An aspartate in a loop of the bacterial protein VirK sat at the middle of this site, surrounded by side chains from both the heavy chain (HC) and the light chain (LC) of an antibody Fv.

The VirK sequence was: MIAKKLLIALSIAVPCVSAHAGPTIRLSGLTEVENALNQGASVSVAVDLSKCAPAGTTSTPGTTRGGLRINAYRITPDGTLSFADEHATVDASGQPIWQFIRYQVKPDQTVAFSTDLFALPSYNRLAPRISYACAIDQGIAFFVERH

The starting Fv was: VH: DVQLQESGPSLVKPSQTLSLTCSVTGDSIRIGAWSWIRKFPGNRLEYMGFVFFGGKTYYNPSLKSRISITRDTSKNQYYLDLNSVTTEDTATYYCANSYAEYWGQGTLVTVSA VL: DIVLTQSPATLSVTPGNSVSLSCRASQSINSRLHWYQQKSHESPRLLIKYATTLESGIPSRFSGSGSGTDFTLSINSVETEDFGMYFCQQLYGKLFTFGGGTKLEIK

Folding the sequences together gives this model.
Amino acid sequence: MIAKKLLIALSIAVPCVSAHAGPTIRLSGLTEVENALNQGASVSVAVDLSKCAPAGTTSTPGTTRGGLRINAYRITPDGTLSFADEHATVDASGQPIWQFIRYQVKPDQTVAFSTDLFALPSYNRLAPRISYACAIDQGIAFFVERH
Amino acid sequence: DVQLQESGPSLVKPSQTLSLTCSVTGDSIRIGAWSWIRKFPGNRLEYMGFVFFGGKTYYNPSLKSRISITRDTSKNQYYLDLNSVTTEDTATYYCANSYAEYWGQGTLVTVSA
Amino acid sequence: DIVLTQSPATLSVTPGNSVSLSCRASQSINSRLHWYQQKSHESPRLLIKYATTLESGIPSRFSGSGSGTDFTLSINSVETEDFGMYFCQQLYGKLFTFGGGTKLEIK
């Protein structure tokens, strides 16, 4: 019996990184990202999972490239910055799916990336959680537009 | 239980390279960040630097030209190389995770002719 | 560079009395501060995480307080086993540097 391959394209919506008035500034550490967010700045994230390592039960190299703009975040007392993204999208066969992506950025500059995929409208899980270990400027990069 | 253990020479001559190994058990060094910290005879602790995913490092600026921290994930070990040592580098050297929650036993390294 | 200044450098106390040790940061570090105890010939022992959280297995006579720039480690009713060095560490910058230490010694 050949197991059905679920070909799931990890879609990360690319925010419109428009040139405003000045260059974007790379934020090289968690403290810089946190300070920018706490001051109300718009922070963009570039994702390249090919520069991350599989983690948890994930064994396949990541291939997704994408980005997002952080619109909601949480900082815990241990200094972890958490934010997420979610997409209603379609799989390779055109079936609707819901993708939930979570980022956890640690003071030692490591970043945990995980994604969960659910069928719509049932919300049944389509695959085990996909997890990658990344770091700031290694698979996950942060930018703010200079004023 | 995460355990860290330093190994290497206890005596190093001036101008040589001090080389230490940290062996980690109970956790994988593949993910996370792993540090070297030293204590001088005057009870001053110095955070020397750490290595994290991708082999990336952050070093204490006072050591930047002399320090190298590397890792071997297949052995679950990481390493300190400190070049061109002087008697001022005499200290007890510890390995620890980046947040210093888990510490090795420490190894005294004396730099003496 | 984030500088942590610990005071006093030495604190002499009779067992049974209570003490407070100060750690002051050169800039706000929020609550990202650890406290350690180090006795002679031992590795440092984590006491308090993130300014106020008591580490598992540490006696409740130890407590931490403060945020921003001013932090305090309190030891209620000092016991003879508590004598030794105490260090604070910041976890806000890219490197997690230490204060200069306070020696707690018997009066």

Residues are numbered sequentially along each chain, not by an antibody convention. The aspartate, VirK D108, accepted hydrogen bonds from HC S98 and Y99, while HC A33, HC F50 and LC F96 lay against it. To one side, CDR-H2 covered the VirK strand from A133 to A135. To the other, the LC met VirK T31, E34, P77 and D78. All structures and binding effects described here were predicted by computation, and none was measured.

## Mutant 1: LC Y50→D

LC Y50→D ranked far lower than the starting design, which remained the parent sequence. The CDR-L2 tyrosine had rested against VirK P77 and D78. The mutant could not be placed reliably, but losing a ring against proline and bringing a negative charge near D78 were both plausible costs.

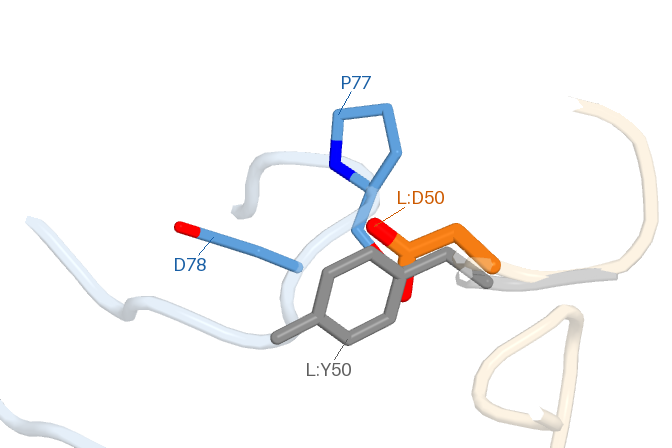
LC Y50→D is overlaid on the parent's pose near VirK P77 and D78, with the old side chain gray, the new one orange and target residues blue. Throughout, dashed lines are the polar contacts of just the one model drawn; the text follows the consensus of the predictions, so the two can differ.

## Mutant 2: HC A33→L

HC A33→L, in CDR-H1, was computed to be strongly unfavorable and was dropped. The alanine's methyl group had sat directly against VirK D108. No dependable binding geometry emerged with leucine, perhaps because there was too little room beside the aspartate.

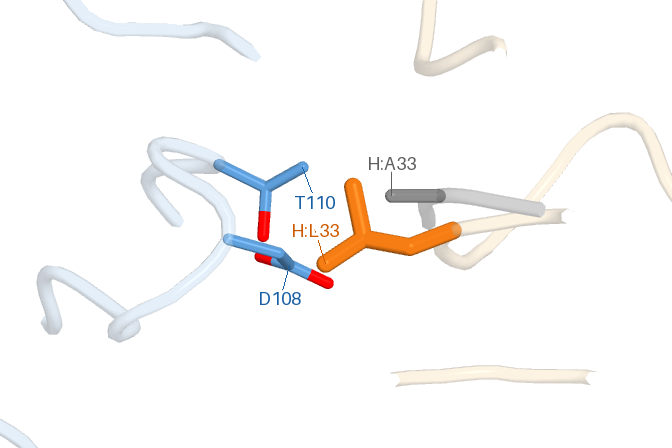
HC A33→L is superimposed on the parent's pose beside VirK D108 and T110.

## Mutant 3: LC F96→Y

LC F96→Y gave a much poorer predicted binder and was not kept. This CDR-L3 phenylalanine had lain against VirK P107 and D108. Tyrosine adds only a hydroxyl, so the spot may have been intolerant of extra length or polarity, though the mutant complex was too uncertain to show how.

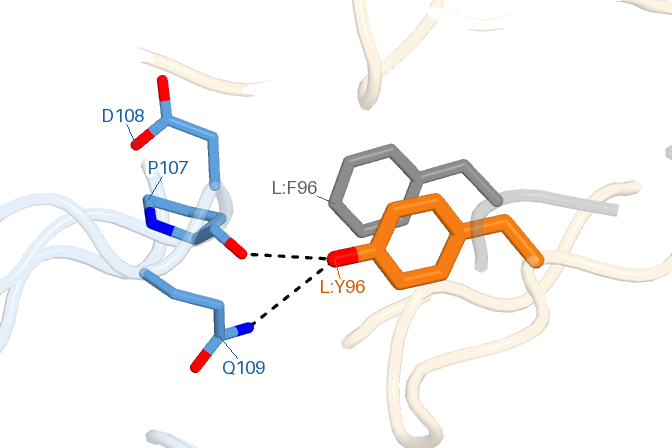
LC F96→Y is shown with VirK P107, D108 and Q109.

## Mutant 4: HC F53→V

With HC F53→V the modelled interaction got stronger, and this mutant became the parent sequence. The CDR-H2 phenylalanine had spread across VirK C52, A53, A133 to A135 and Q138, whereas valine touched only A133 to A135. Meanwhile, HC R30 gained a hydrogen bond to the backbone of VirK P54. The smaller side chain may have let the neighboring loops settle more comfortably.

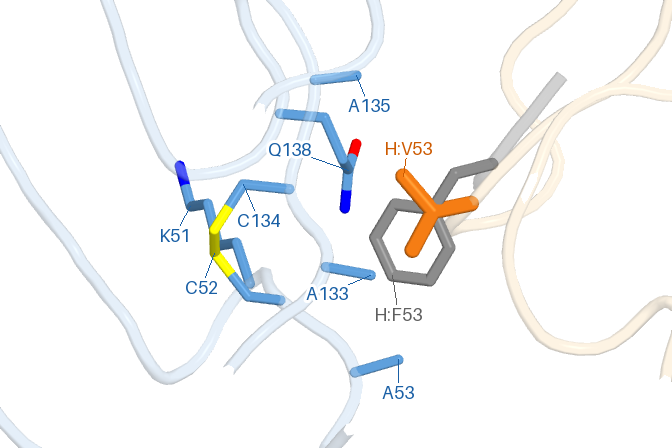
HC F53→V is shown among VirK K51 to A53, A133 to A135 and Q138.

## Mutant 5: LC Y92→M

The LC Y92→M mutant was expected to be a far weaker binder, so tyrosine stayed. In CDR-L3, Y92 had leaned on VirK T31 and hydrogen-bonded to it through its own backbone. Methionine could in principle make the same bond, but it yielded no trustworthy complex. A flexible chain may have supported the loop less well than a ring.

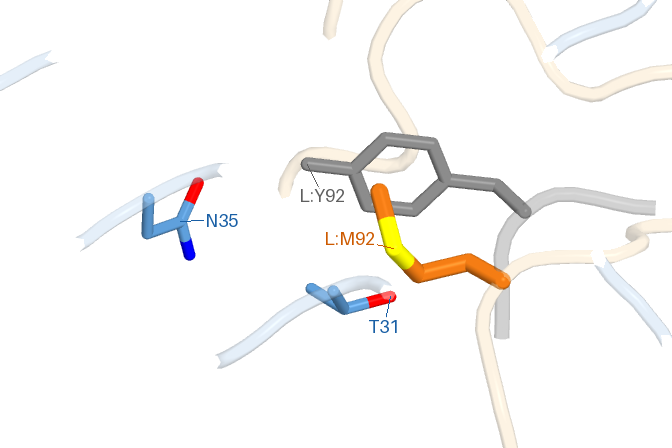
LC Y92→M appears beside VirK T31 and N35.

## Mutant 6: HC F52→I

HC F52→I ranked higher and was carried forward alongside HC V53. Isoleucine touched VirK T110 and A135, just as phenylalanine had. The difference appeared farther along CDR-H2, where HC K56 gained a hydrogen bond to the backbone of VirK I136. Again, a compact branched residue seemed to help another side chain reach the target's main chain.

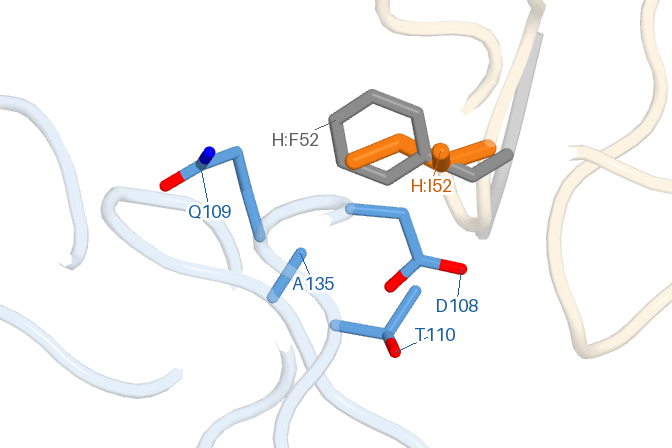
HC F52→I is shown with VirK D108 to T110 and A135.

## Mutant 7: HC S98→N

The modelled interaction got weaker with HC S98→N, and the replacement was discarded. The CDR-H3 serine had fitted against VirK D108 and donated a hydrogen bond to it, while asparagine only grazed that residue. An amide can also donate, so the problem was probably reach and geometry.

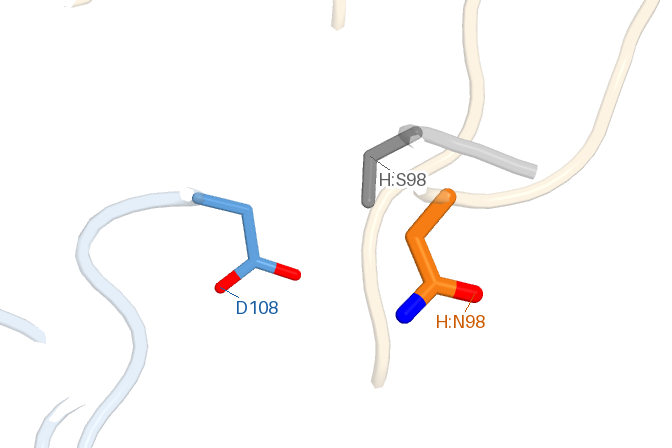
HC S98→N is drawn next to VirK D108.

## Mutant 8: LC F96→Y

LC F96→Y, now on a parent sequence carrying HC I52 and V53, again ranked far lower and was rejected. This time tyrosine could be placed, touching VirK D108 and hydrogen-bonding to the backbone of P107 and D108, but without phenylalanine's packing against P107. The new bonds may not have repaid that loss and the cost of stripping water from a hydroxyl.

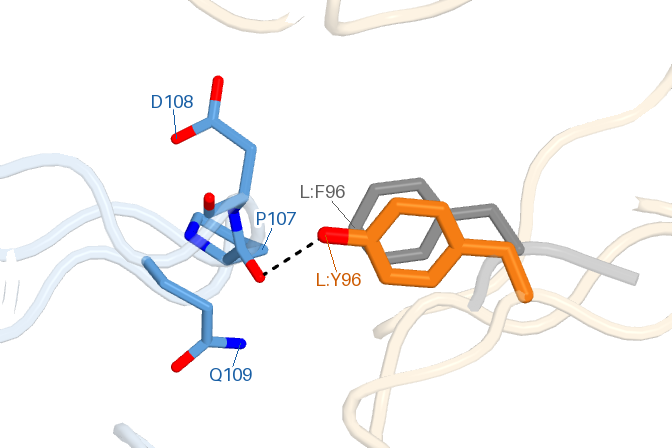
LC F96→Y appears alongside VirK P107 to Q109.

## Mutant 9: HC F50→L

HC F50→L left predicted binding about the same, and the parent sequence was retained. The CDR-H2 ring had pressed against VirK D108, which leucine scarcely reached. That contact apparently contributed little, even though it involved the central aspartate.

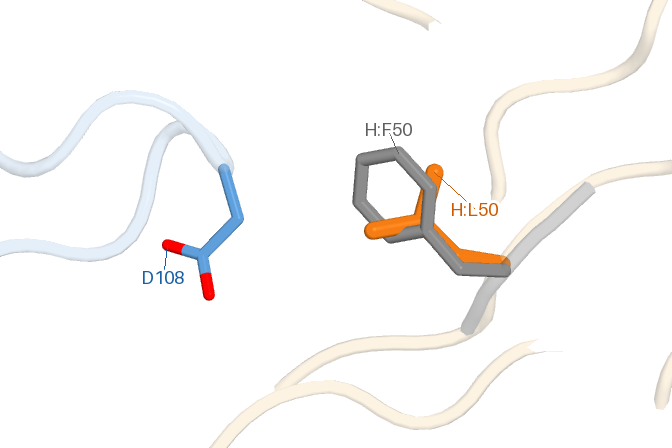
HC F50→L is shown beside VirK D108.

## Mutant 10: LC K94→L

LC K94→L, in CDR-L3, was computed to be unfavorable and was set aside. In the parent sequence, lysine only brushed VirK S28, G29, E32 and Q109, whereas leucine settled against Q109. Packing therefore did not explain the result. Lysine may have offered a loose attraction to E32, or simply suited a polar, solvated edge.

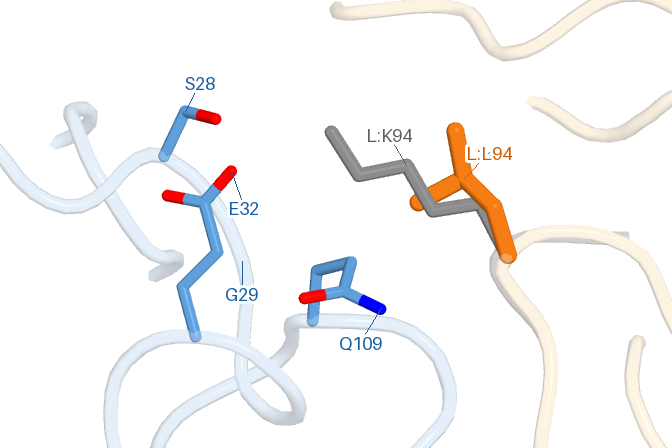
LC K94→L is drawn with VirK S28, G29, E32 and Q109.

## Mutant 11: HC Y58→F

HC Y58→F ranked level with the parent sequence and was not adopted. Either ring at this CDR-H2 position lay against VirK Q109, suggesting that the hydroxyl was dispensable. Elsewhere, LC Y92 lost its packing against VirK T31 with no evident net penalty.

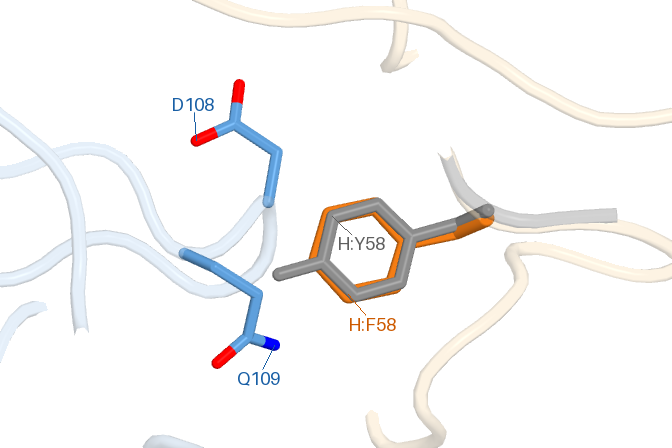
HC Y58→F appears near VirK D108 and Q109.

## Mutant 12: HC G54→F

HC G54→F produced a better predicted binder, which became the parent sequence. Glycine had made only glancing contact with VirK Q138, while the new CDR-H2 ring covered K51, C52, A53 and Q138. In exchange, HC I52 lost its packing against VirK A135, and HC V53 against C134 and A135. The newly covered surface, much of it once occupied by HC F53, apparently outweighed those losses.

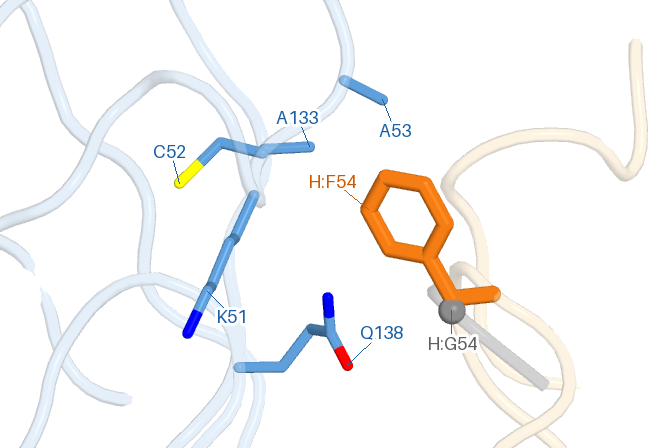
HC G54→F is shown with VirK K51 to A53, A133 and Q138.

## Mutant 13: HC F54→L

The modelled interaction was essentially unchanged by HC F54→L, so phenylalanine remained. Leucine kept the contacts with VirK C52 and Q138 but gave up K51 and A53, while HC V53 regained packing against VirK A133. A sizeable hydrophobic side chain seemed sufficient here, aromatic or not.

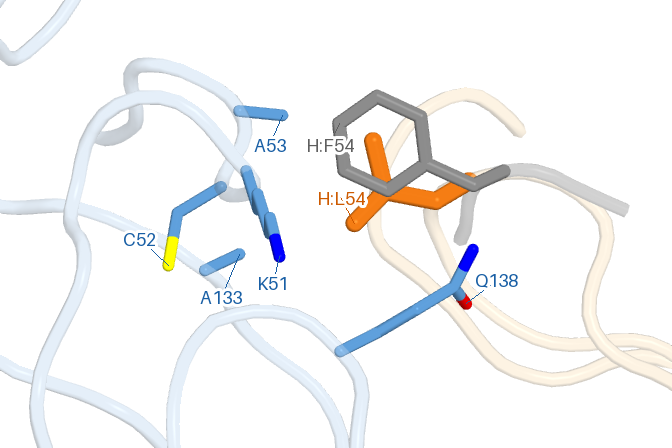
HC F54→L is drawn among VirK K51 to A53, A133 and Q138.

## Mutant 14: LC Y92→F

The LC Y92→F mutant was expected to bind about as well as the parent sequence, which stayed in place. Phenylalanine preserved the backbone hydrogen bond to VirK T31, though not the packing against it. Taken with the methionine result, this suggested that the ring mattered more than the hydroxyl, possibly by shaping CDR-L3.

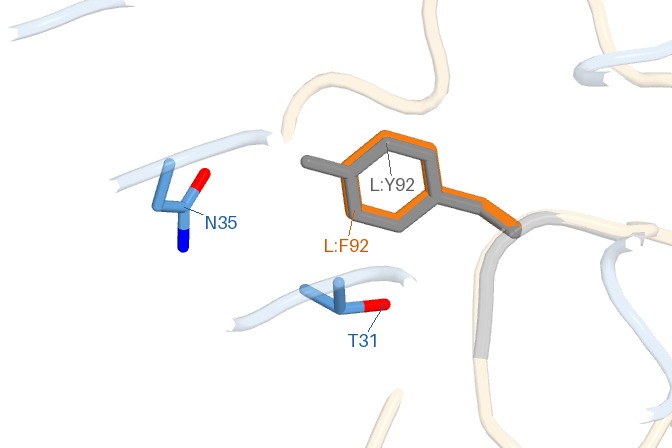
LC Y92→F is shown next to VirK T31 and N35.

## The final design and what the predictions favor

The best design was mutant 12, which carried HC F52→I/F53→V/G54→F. It ranked far higher than the starting Fv, and its interface was predicted with confidence.

Its sequence was: VH: DVQLQESGPSLVKPSQTLSLTCSVTGDSIRIGAWSWIRKFPGNRLEYMGFVIVFGKTYYNPSLKSRISITRDTSKNQYYLDLNSVTTEDTATYYCANSYAEYWGQGTLVTVSA VL: DIVLTQSPATLSVTPGNSVSLSCRASQSINSRLHWYQQKSHESPRLLIKYATTLESGIPSRFSGSGSGTDFTLSINSVETEDFGMYFCQQLYGKLFTFGGGTKLEIK

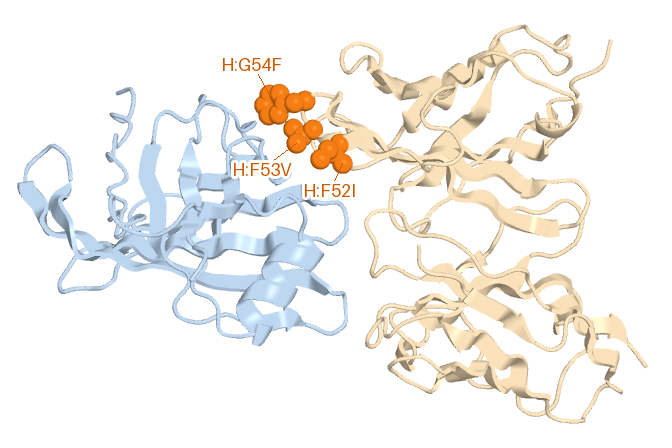
The whole final complex is shown with VirK pale blue, the Fv pale orange and the side chains that differ from the start as orange spheres.

The predictions favored a binder that enclosed VirK P107 and D108 closely, with a small residue at HC 33, a short hydrogen-bond donor at HC 98 and a nonpolar ring at LC 96. HC Y99 also bonded to D108, and LC R32 formed a salt bridge with VirK E34, although neither was varied. Around that core, the preferred residues were tyrosine at LC 50, an aromatic ring at LC 92 and lysine over leucine at LC 94.

The predicted gains came from CDR-H2, with compact branched side chains at HC 52 and 53 and a larger hydrophobic one at HC 54, facing VirK C52 and Q138. The two smaller residues were accompanied by hydrogen bonds from HC R30 and K56 to the target's backbone. HC 50 accepted phenylalanine or leucine, and HC 58 tyrosine or phenylalanine. The models argued against an acidic residue facing VirK D78, methionine in place of the LC 92 ring, and longer side chains in the close-fitting positions around VirK D108, even when they offered new hydrogen bonds.